The target is adenylate kinase.

Target sequence: MRIILFGSPGVGKGTQAKILSGNLNIPHISTGDILRSAFDKKTQLGIEAKKLMDKGELVPDNIMIGIIRDTLQEEKCKNGFILDGFPRTTAQAEELEELLNELNINQKKIIDITADEEEIIQRLTNRRACKVCNRIFVLFEIEGRNTCPSCGAKDSFYQRSDDKEEVIRKRLEVFNNTTKPVLNYYEKNNKVIYVNGIGSIEEITQRILEKVE
Starting minibinder: QDEEFIEILRIIKVRAKDRGLDAEVIKKIIKFLEKAEEKGKDPDEMYIQAEWYMDFDDEDDDD

Every structure and every outcome below is computed by a prediction model, and none of it has been tested at the bench.

The first round makes two edits to the binder: arginine in place of Lys35, in helix 2, and arginine in place of Glu59, in the loop near the end of the chain. Lys35 hydrogen-bonds through its side chain to the backbone of the target's Asp54 and lies against Lys55 and Gly56; Glu59 has no steady contact. The prediction shows no real difference, so the best design so far is still the start. Arg35 keeps only the contact with Gly56, and Arg59 finds no partner. Keeping the positive charge at 35 may be why little changes.

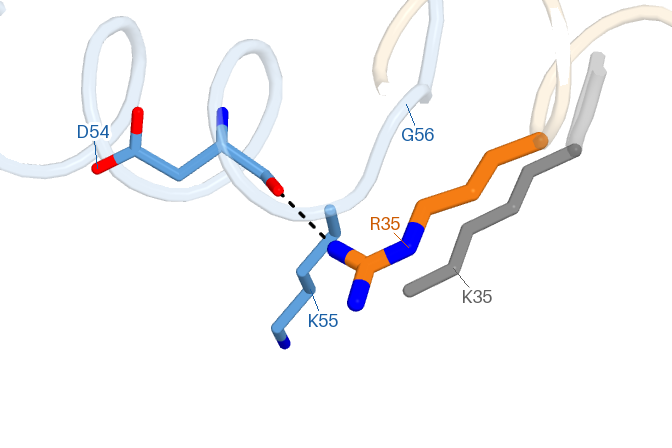
Arginine in place of the binder's Lys35, with the target's Asp54, Lys55 and Gly56; old side chain gray, new one orange, target residues blue. Only one of the repeated predictions is pictured each time, with dashes for its possible hydrogen bonds; the text goes by what most predictions agree on, which may be fewer bonds.

The second round puts serine in place of Asp57, at the end of helix 3, and glycine in place of Asp62, in the final loop. Asp57 only grazes the target's Arg36. Asp62 forms a salt bridge with the target's Arg160 but also sits near the like charge of Asp162. Predicted affinity is about level, and neither edit is kept. Both new residues lack steady contacts. At 62, the lost attraction and the relieved repulsion may roughly cancel.

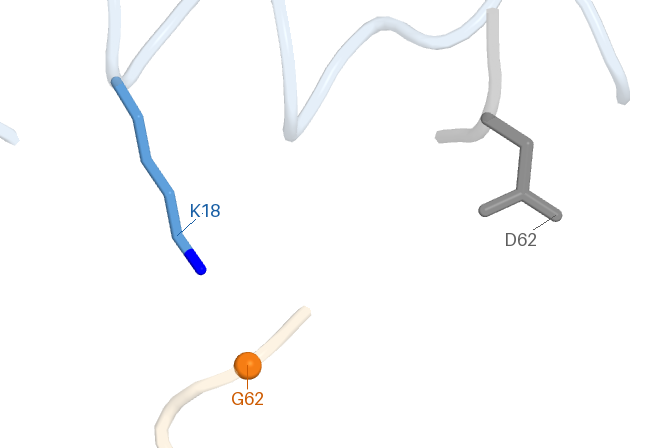
Glycine in place of the binder's Asp62, with the old binder laid onto the new pose and the target's Lys18 drawn.

Next come leucine in place of Arg15, in helix 1, and threonine in place of Tyr53, in helix 3. Arg15 pairs with the target's Asp162 and lies along Val167 and Arg171, whose like charge is close; Tyr53 rests on the target's Met53. The double edit ranks worse and is dropped. The model no longer settles on a reliable placement, so new contacts can't be read. Leucine cannot replace arginine's charge, and threonine lacks tyrosine's ring, but the round cannot say which loss matters more.

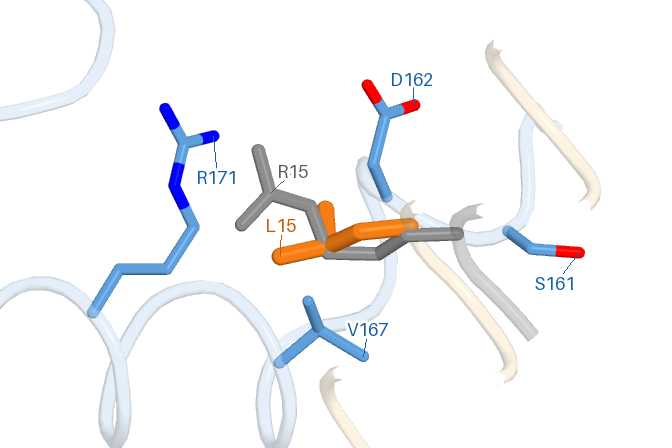
Leucine in place of the binder's Arg15, with the target's Ser161, Asp162, Val167 and Arg171.

Another round places lysine at Glu45, in helix 3, and asparagine at Asp61, in the final loop. Glu45 lies against the target's Leu58. Asp61 forms a salt bridge with the target's Lys13 and a side-chain hydrogen bond to the backbone of Gly14, with Asp84's like charge nearby. The result is a near tie, and the best design so far stands. Lys45 merely brushes Thr89 and Thr178, while Asn61 has no steady contact. Binder Trp52 gains contacts with Phe86 and Arg88, which may offset the losses.

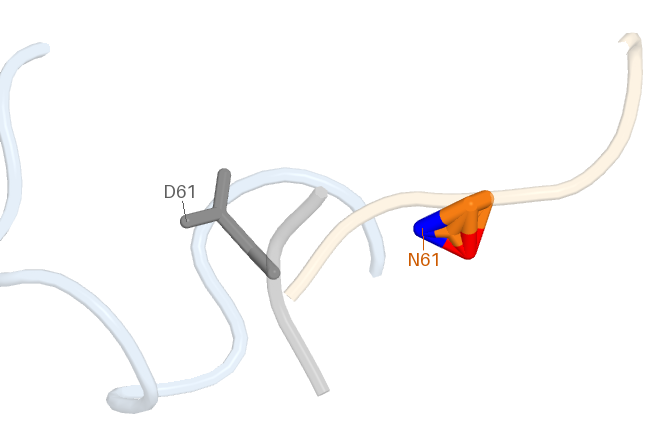
Asparagine in place of the binder's Asp61, with the old binder laid onto the new pose; no target residue lies close enough to be drawn.

Position 45 is edited again, now with leucine in place of Glu45, alongside tryptophan in place of Asp60, a loop residue without a steady contact. The prediction barely moves, and the edits are not carried forward. Leu45 still lies against the target's Leu58, as the glutamate did, and Trp60 touches nothing steadily. A large aromatic ring probably adds little where it finds no surface to cover.

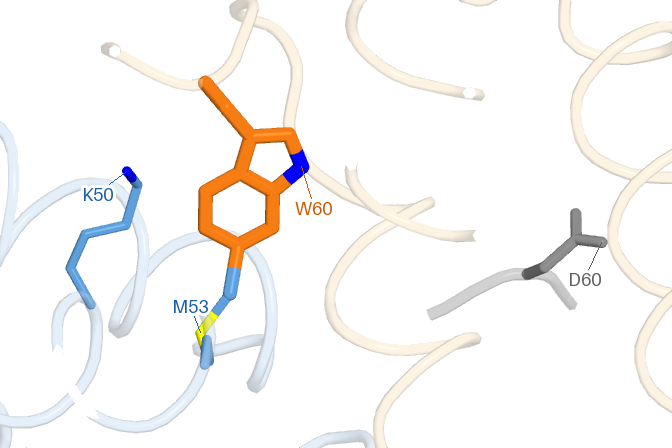
Tryptophan in place of the binder's Asp60, with the old binder laid onto the new pose and the target's Lys50 and Met53 drawn.

A single edit follows: glutamate in place of Asp61, the residue that reaches the target's Lys13 and Gly14. It ranks level with the best design so far, which is left unchanged. Glu61 has no salt bridge with Lys13; its backbone hydrogen-bonds to Lys18, and its charge lies near the target's Asp33. That new contact and the nearby like charge may balance out.

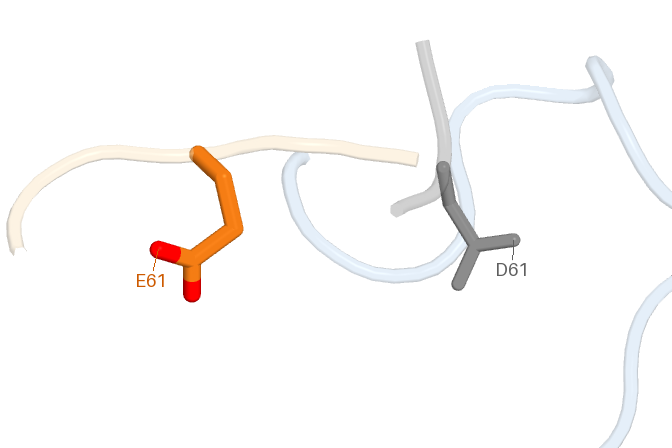
Glutamate in place of the binder's Asp61, with the old binder laid onto the new pose; no target residue lies close enough to be drawn.

In helix 2, methionine goes in place of Phe32, which packs against the target's Met53, Gly56 and Leu58. This edit comes out ahead in the prediction and is carried forward. Met32 keeps Gly56 and Leu58 but gives up Met53, while the neighboring binder residues Lys28 and Lys31 now reach Asp54 and Lys55. Methionine's slimmer, flexible chain may let the helix sit better here.

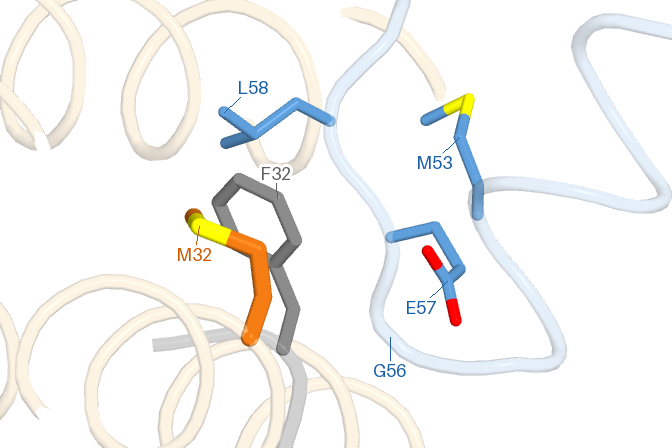
Methionine in place of the binder's Phe32, with the target's Met53, Gly56, Glu57 and Leu58.

The following round changes two helix 3 residues: threonine in place of Gln49 and leucine in place of Trp52. Gln49 packs on the target's Leu58 and Val59 and hydrogen-bonds through its side chain to Val59's backbone. Trp52 covers Val59, Met64 and Phe86. The pair comes out behind and is rejected. Thr49 retains only Leu58, and Leu52 touches Thr31 instead. Both replacements are smaller, which probably leaves hydrophobic surface less well covered, though their effects cannot be separated.

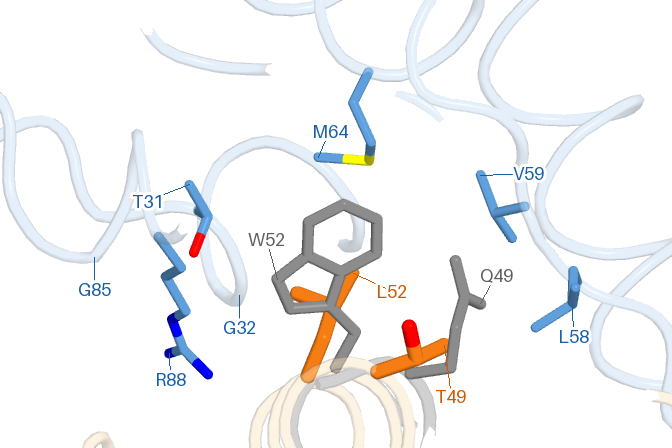
Threonine in place of the binder's Gln49 and leucine in place of its Trp52, with the target's Thr31, Gly32, Leu58, Val59, Met64, Gly85 and Arg88.

Glutamate now replaces Ile8, in helix 1, and tyrosine replaces Lys31, in helix 2. Ile8 makes only slight contact with the target's Lys170, and Lys31 lies on Lys55. Predicted affinity is far lower, and both edits are discarded. No dependable placement emerges, so the contacts do not explain the size of the drop or assign it to either edit.

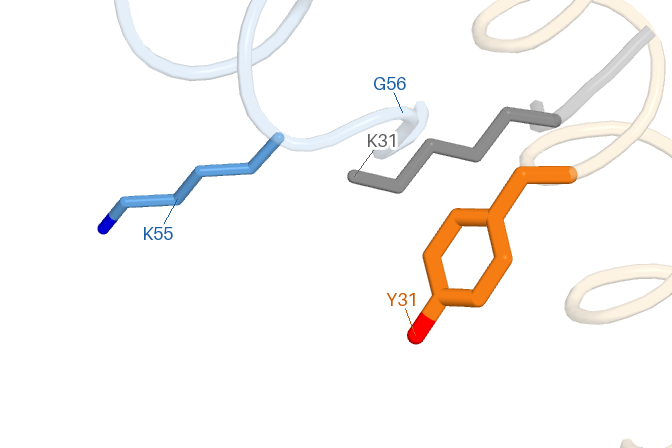
Tyrosine in place of the binder's Lys31, with the target's Lys55 and Gly56.

Position 49 returns alone, with glutamate in place of Gln49 and its contacts to the target's Leu58 and Val59. The edit ranks worse and goes no further. Glu49 still packs on Leu58 but loses Val59, including the hydrogen bond to its backbone, and lies near the target's Asp61. The added negative charge is a likely cause.

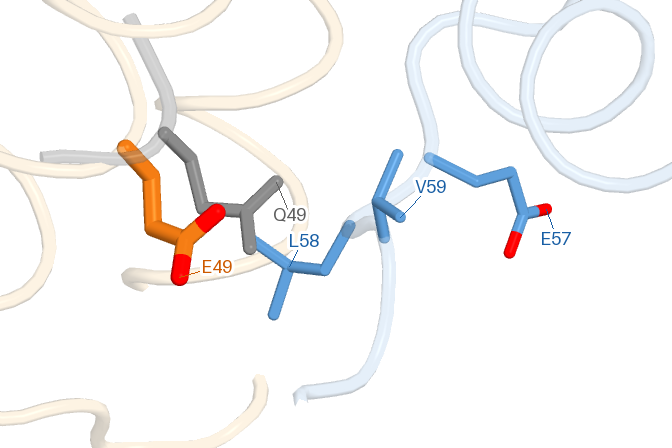
Glutamate in place of the binder's Gln49, with the target's Glu57, Leu58 and Val59.

Tryptophan then takes the place of Asp57, and glycine that of Glu59. Asp57 has no steady contact; Glu59 sits near the like charge of the target's Asp33. Together they rank better, and both join the best design so far. Trp57 packs on the target's Met53, while Gly59 just grazes Arg36. New hydrophobic contact and relief of repulsion could each contribute; the round does not divide the credit.

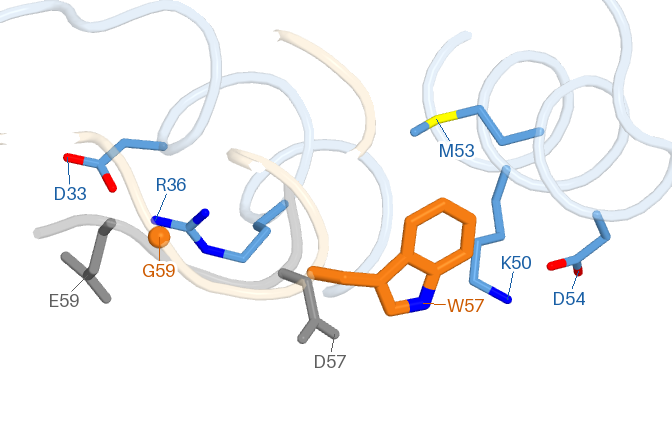
Tryptophan in place of the binder's Asp57 and glycine in place of its Glu59, with the target's Asp33, Arg36, Lys50, Met53 and Asp54.

The next pair is threonine in place of Ile48, in helix 3, and alanine in place of the new Gly59. Ile48 packs on the target's Arg88, Val174 and Thr178; Gly59 hardly meets Arg36. Predicted affinity is lower, and neither edit stays. Thr48 loses Val174, while Ala59 makes only faint contact with Asp33 and Arg36. Threonine's smaller, more polar side chain may suit Val174 less well, but alanine's share is unknown.

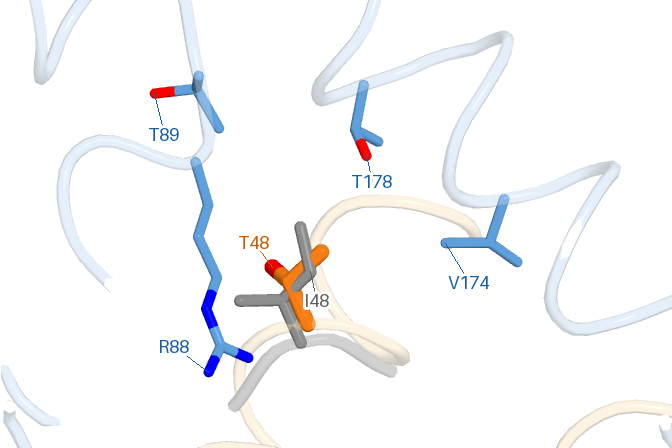
Threonine in place of the binder's Ile48, with the target's Arg88, Thr89, Val174 and Thr178.

Histidine replaces Lys35, and glutamine replaces Phe56, near the end of helix 3. Lys35 now bonds to the backbone of the target's Lys55 and forms a salt bridge with Glu57. Phe56 packs on Leu35, Arg36, Lys50 and Met53, and its backbone bonds to Arg36. The double edit comes out behind and is set aside. His35 keeps only light contacts; Gln56 retains the backbone bond and Met53. Weaker charge pairing and lost aromatic packing are both plausible causes.

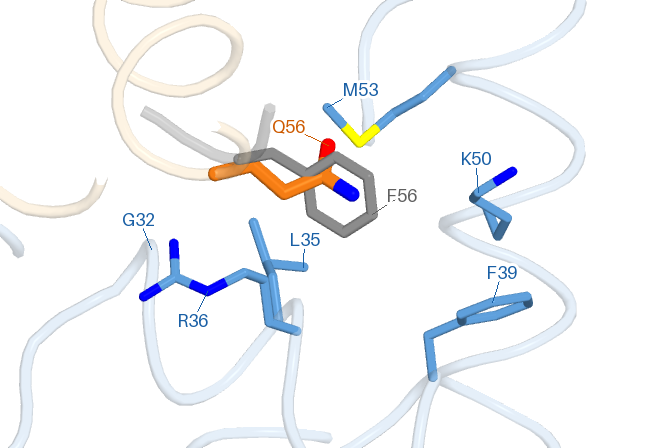
Glutamine in place of the binder's Phe56, with the target's Gly32, Leu35, Arg36, Phe39, Lys50 and Met53.

Alanine goes in place of Asp18, in helix 1, with phenylalanine in place of Tyr47, in helix 3. Asp18 packs on the target's Ser161 and hydrogen-bonds to its backbone; Tyr47 packs on Val174. The pair comes out ahead, and both edits are kept. Ala18 rests on Asp162, while Phe47 touches Lys170, Arg171 and Val174. The broader contact of Phe47 may help, but Ala18 could contribute too.

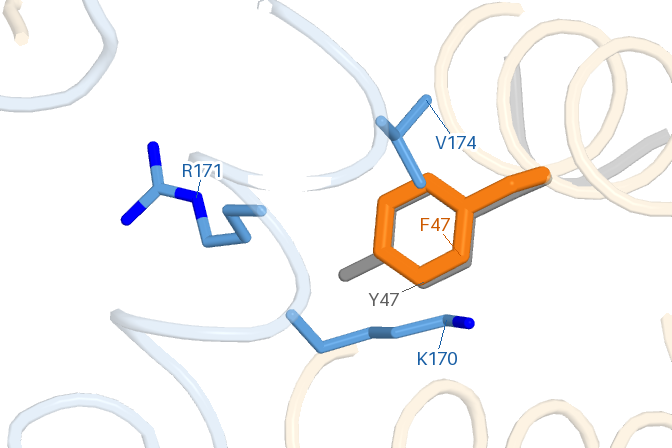
Phenylalanine in place of the binder's Tyr47, with the target's Lys170, Arg171 and Val174.

Position 56 is edited alone, with arginine in place of Phe56 and its packing on the target's Leu35, Arg36, Lys50 and Met53. It ranks worse, and phenylalanine stays. Arg56 keeps the backbone bond to Arg36 and touches Phe39 and Met53, but its charge lies near that of Lys50. Lost aromatic packing, with added repulsion, is the likely reason.

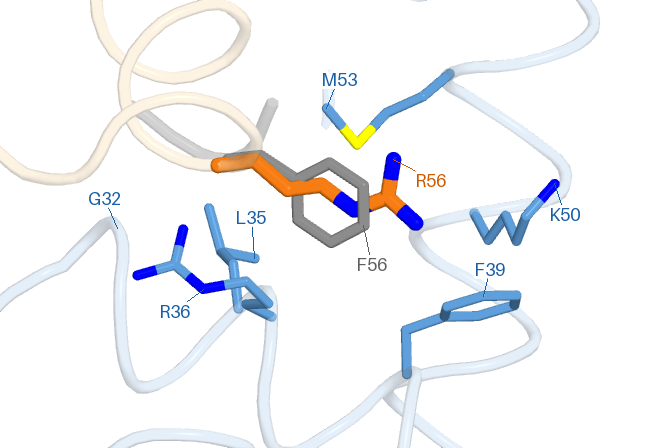
Arginine in place of the binder's Phe56, with the target's Gly32, Leu35, Arg36, Phe39, Lys50 and Met53.

The overall best is therefore the design from the round before, carrying Met32, Trp57, Gly59, Ala18 and Phe47. It ranks far better than the start, with a confidently predicted interface.

Final design: QDEEFIEILRIIKVRAKARGLDAEVIKKIIKMLEKAEEKGKDPDEMFIQAEWYMDFWDGDDDD

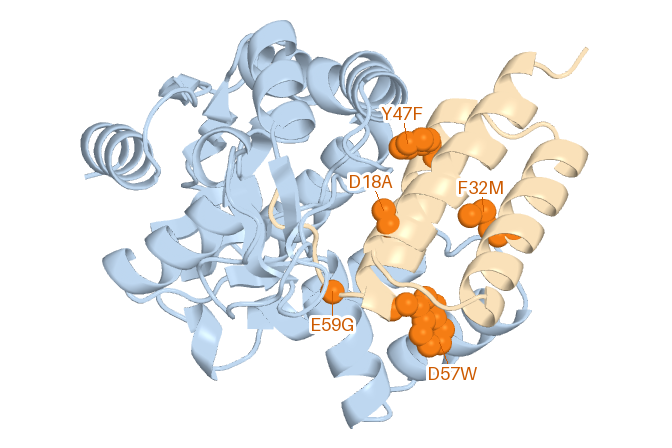
The whole final complex, target pale blue and binder pale orange, with side chains that differ from the start shown as orange spheres.

For this target, the predictions favor a binder whose second and third helices cover a largely hydrophobic strip. Position 32 does better with methionine than phenylalanine against Gly56 and Leu58. Position 49 favors glutamine, which reaches Val59's backbone; glutamate alone is worse, and threonine fares badly in a pair. Position 56 favors phenylalanine over arginine, with glutamine also behind in a paired edit. Tryptophan at 57 and phenylalanine at 47 are promising, though each arrived with a partner. Keeping isoleucine at 48 and tryptophan at 52 is sensible but less certain, for the same reason.

Charge should match its surroundings: Arg15 faces the target's Asp162, and Lys35 faces Glu57, though their replacements were tested only in pairs. Positions 45 and 61 tolerate the changes tried. The predictions advise against adding negative charge beside the target's Asp61 or positive charge beside its Lys50, and against giving up the aromatic ring at 56.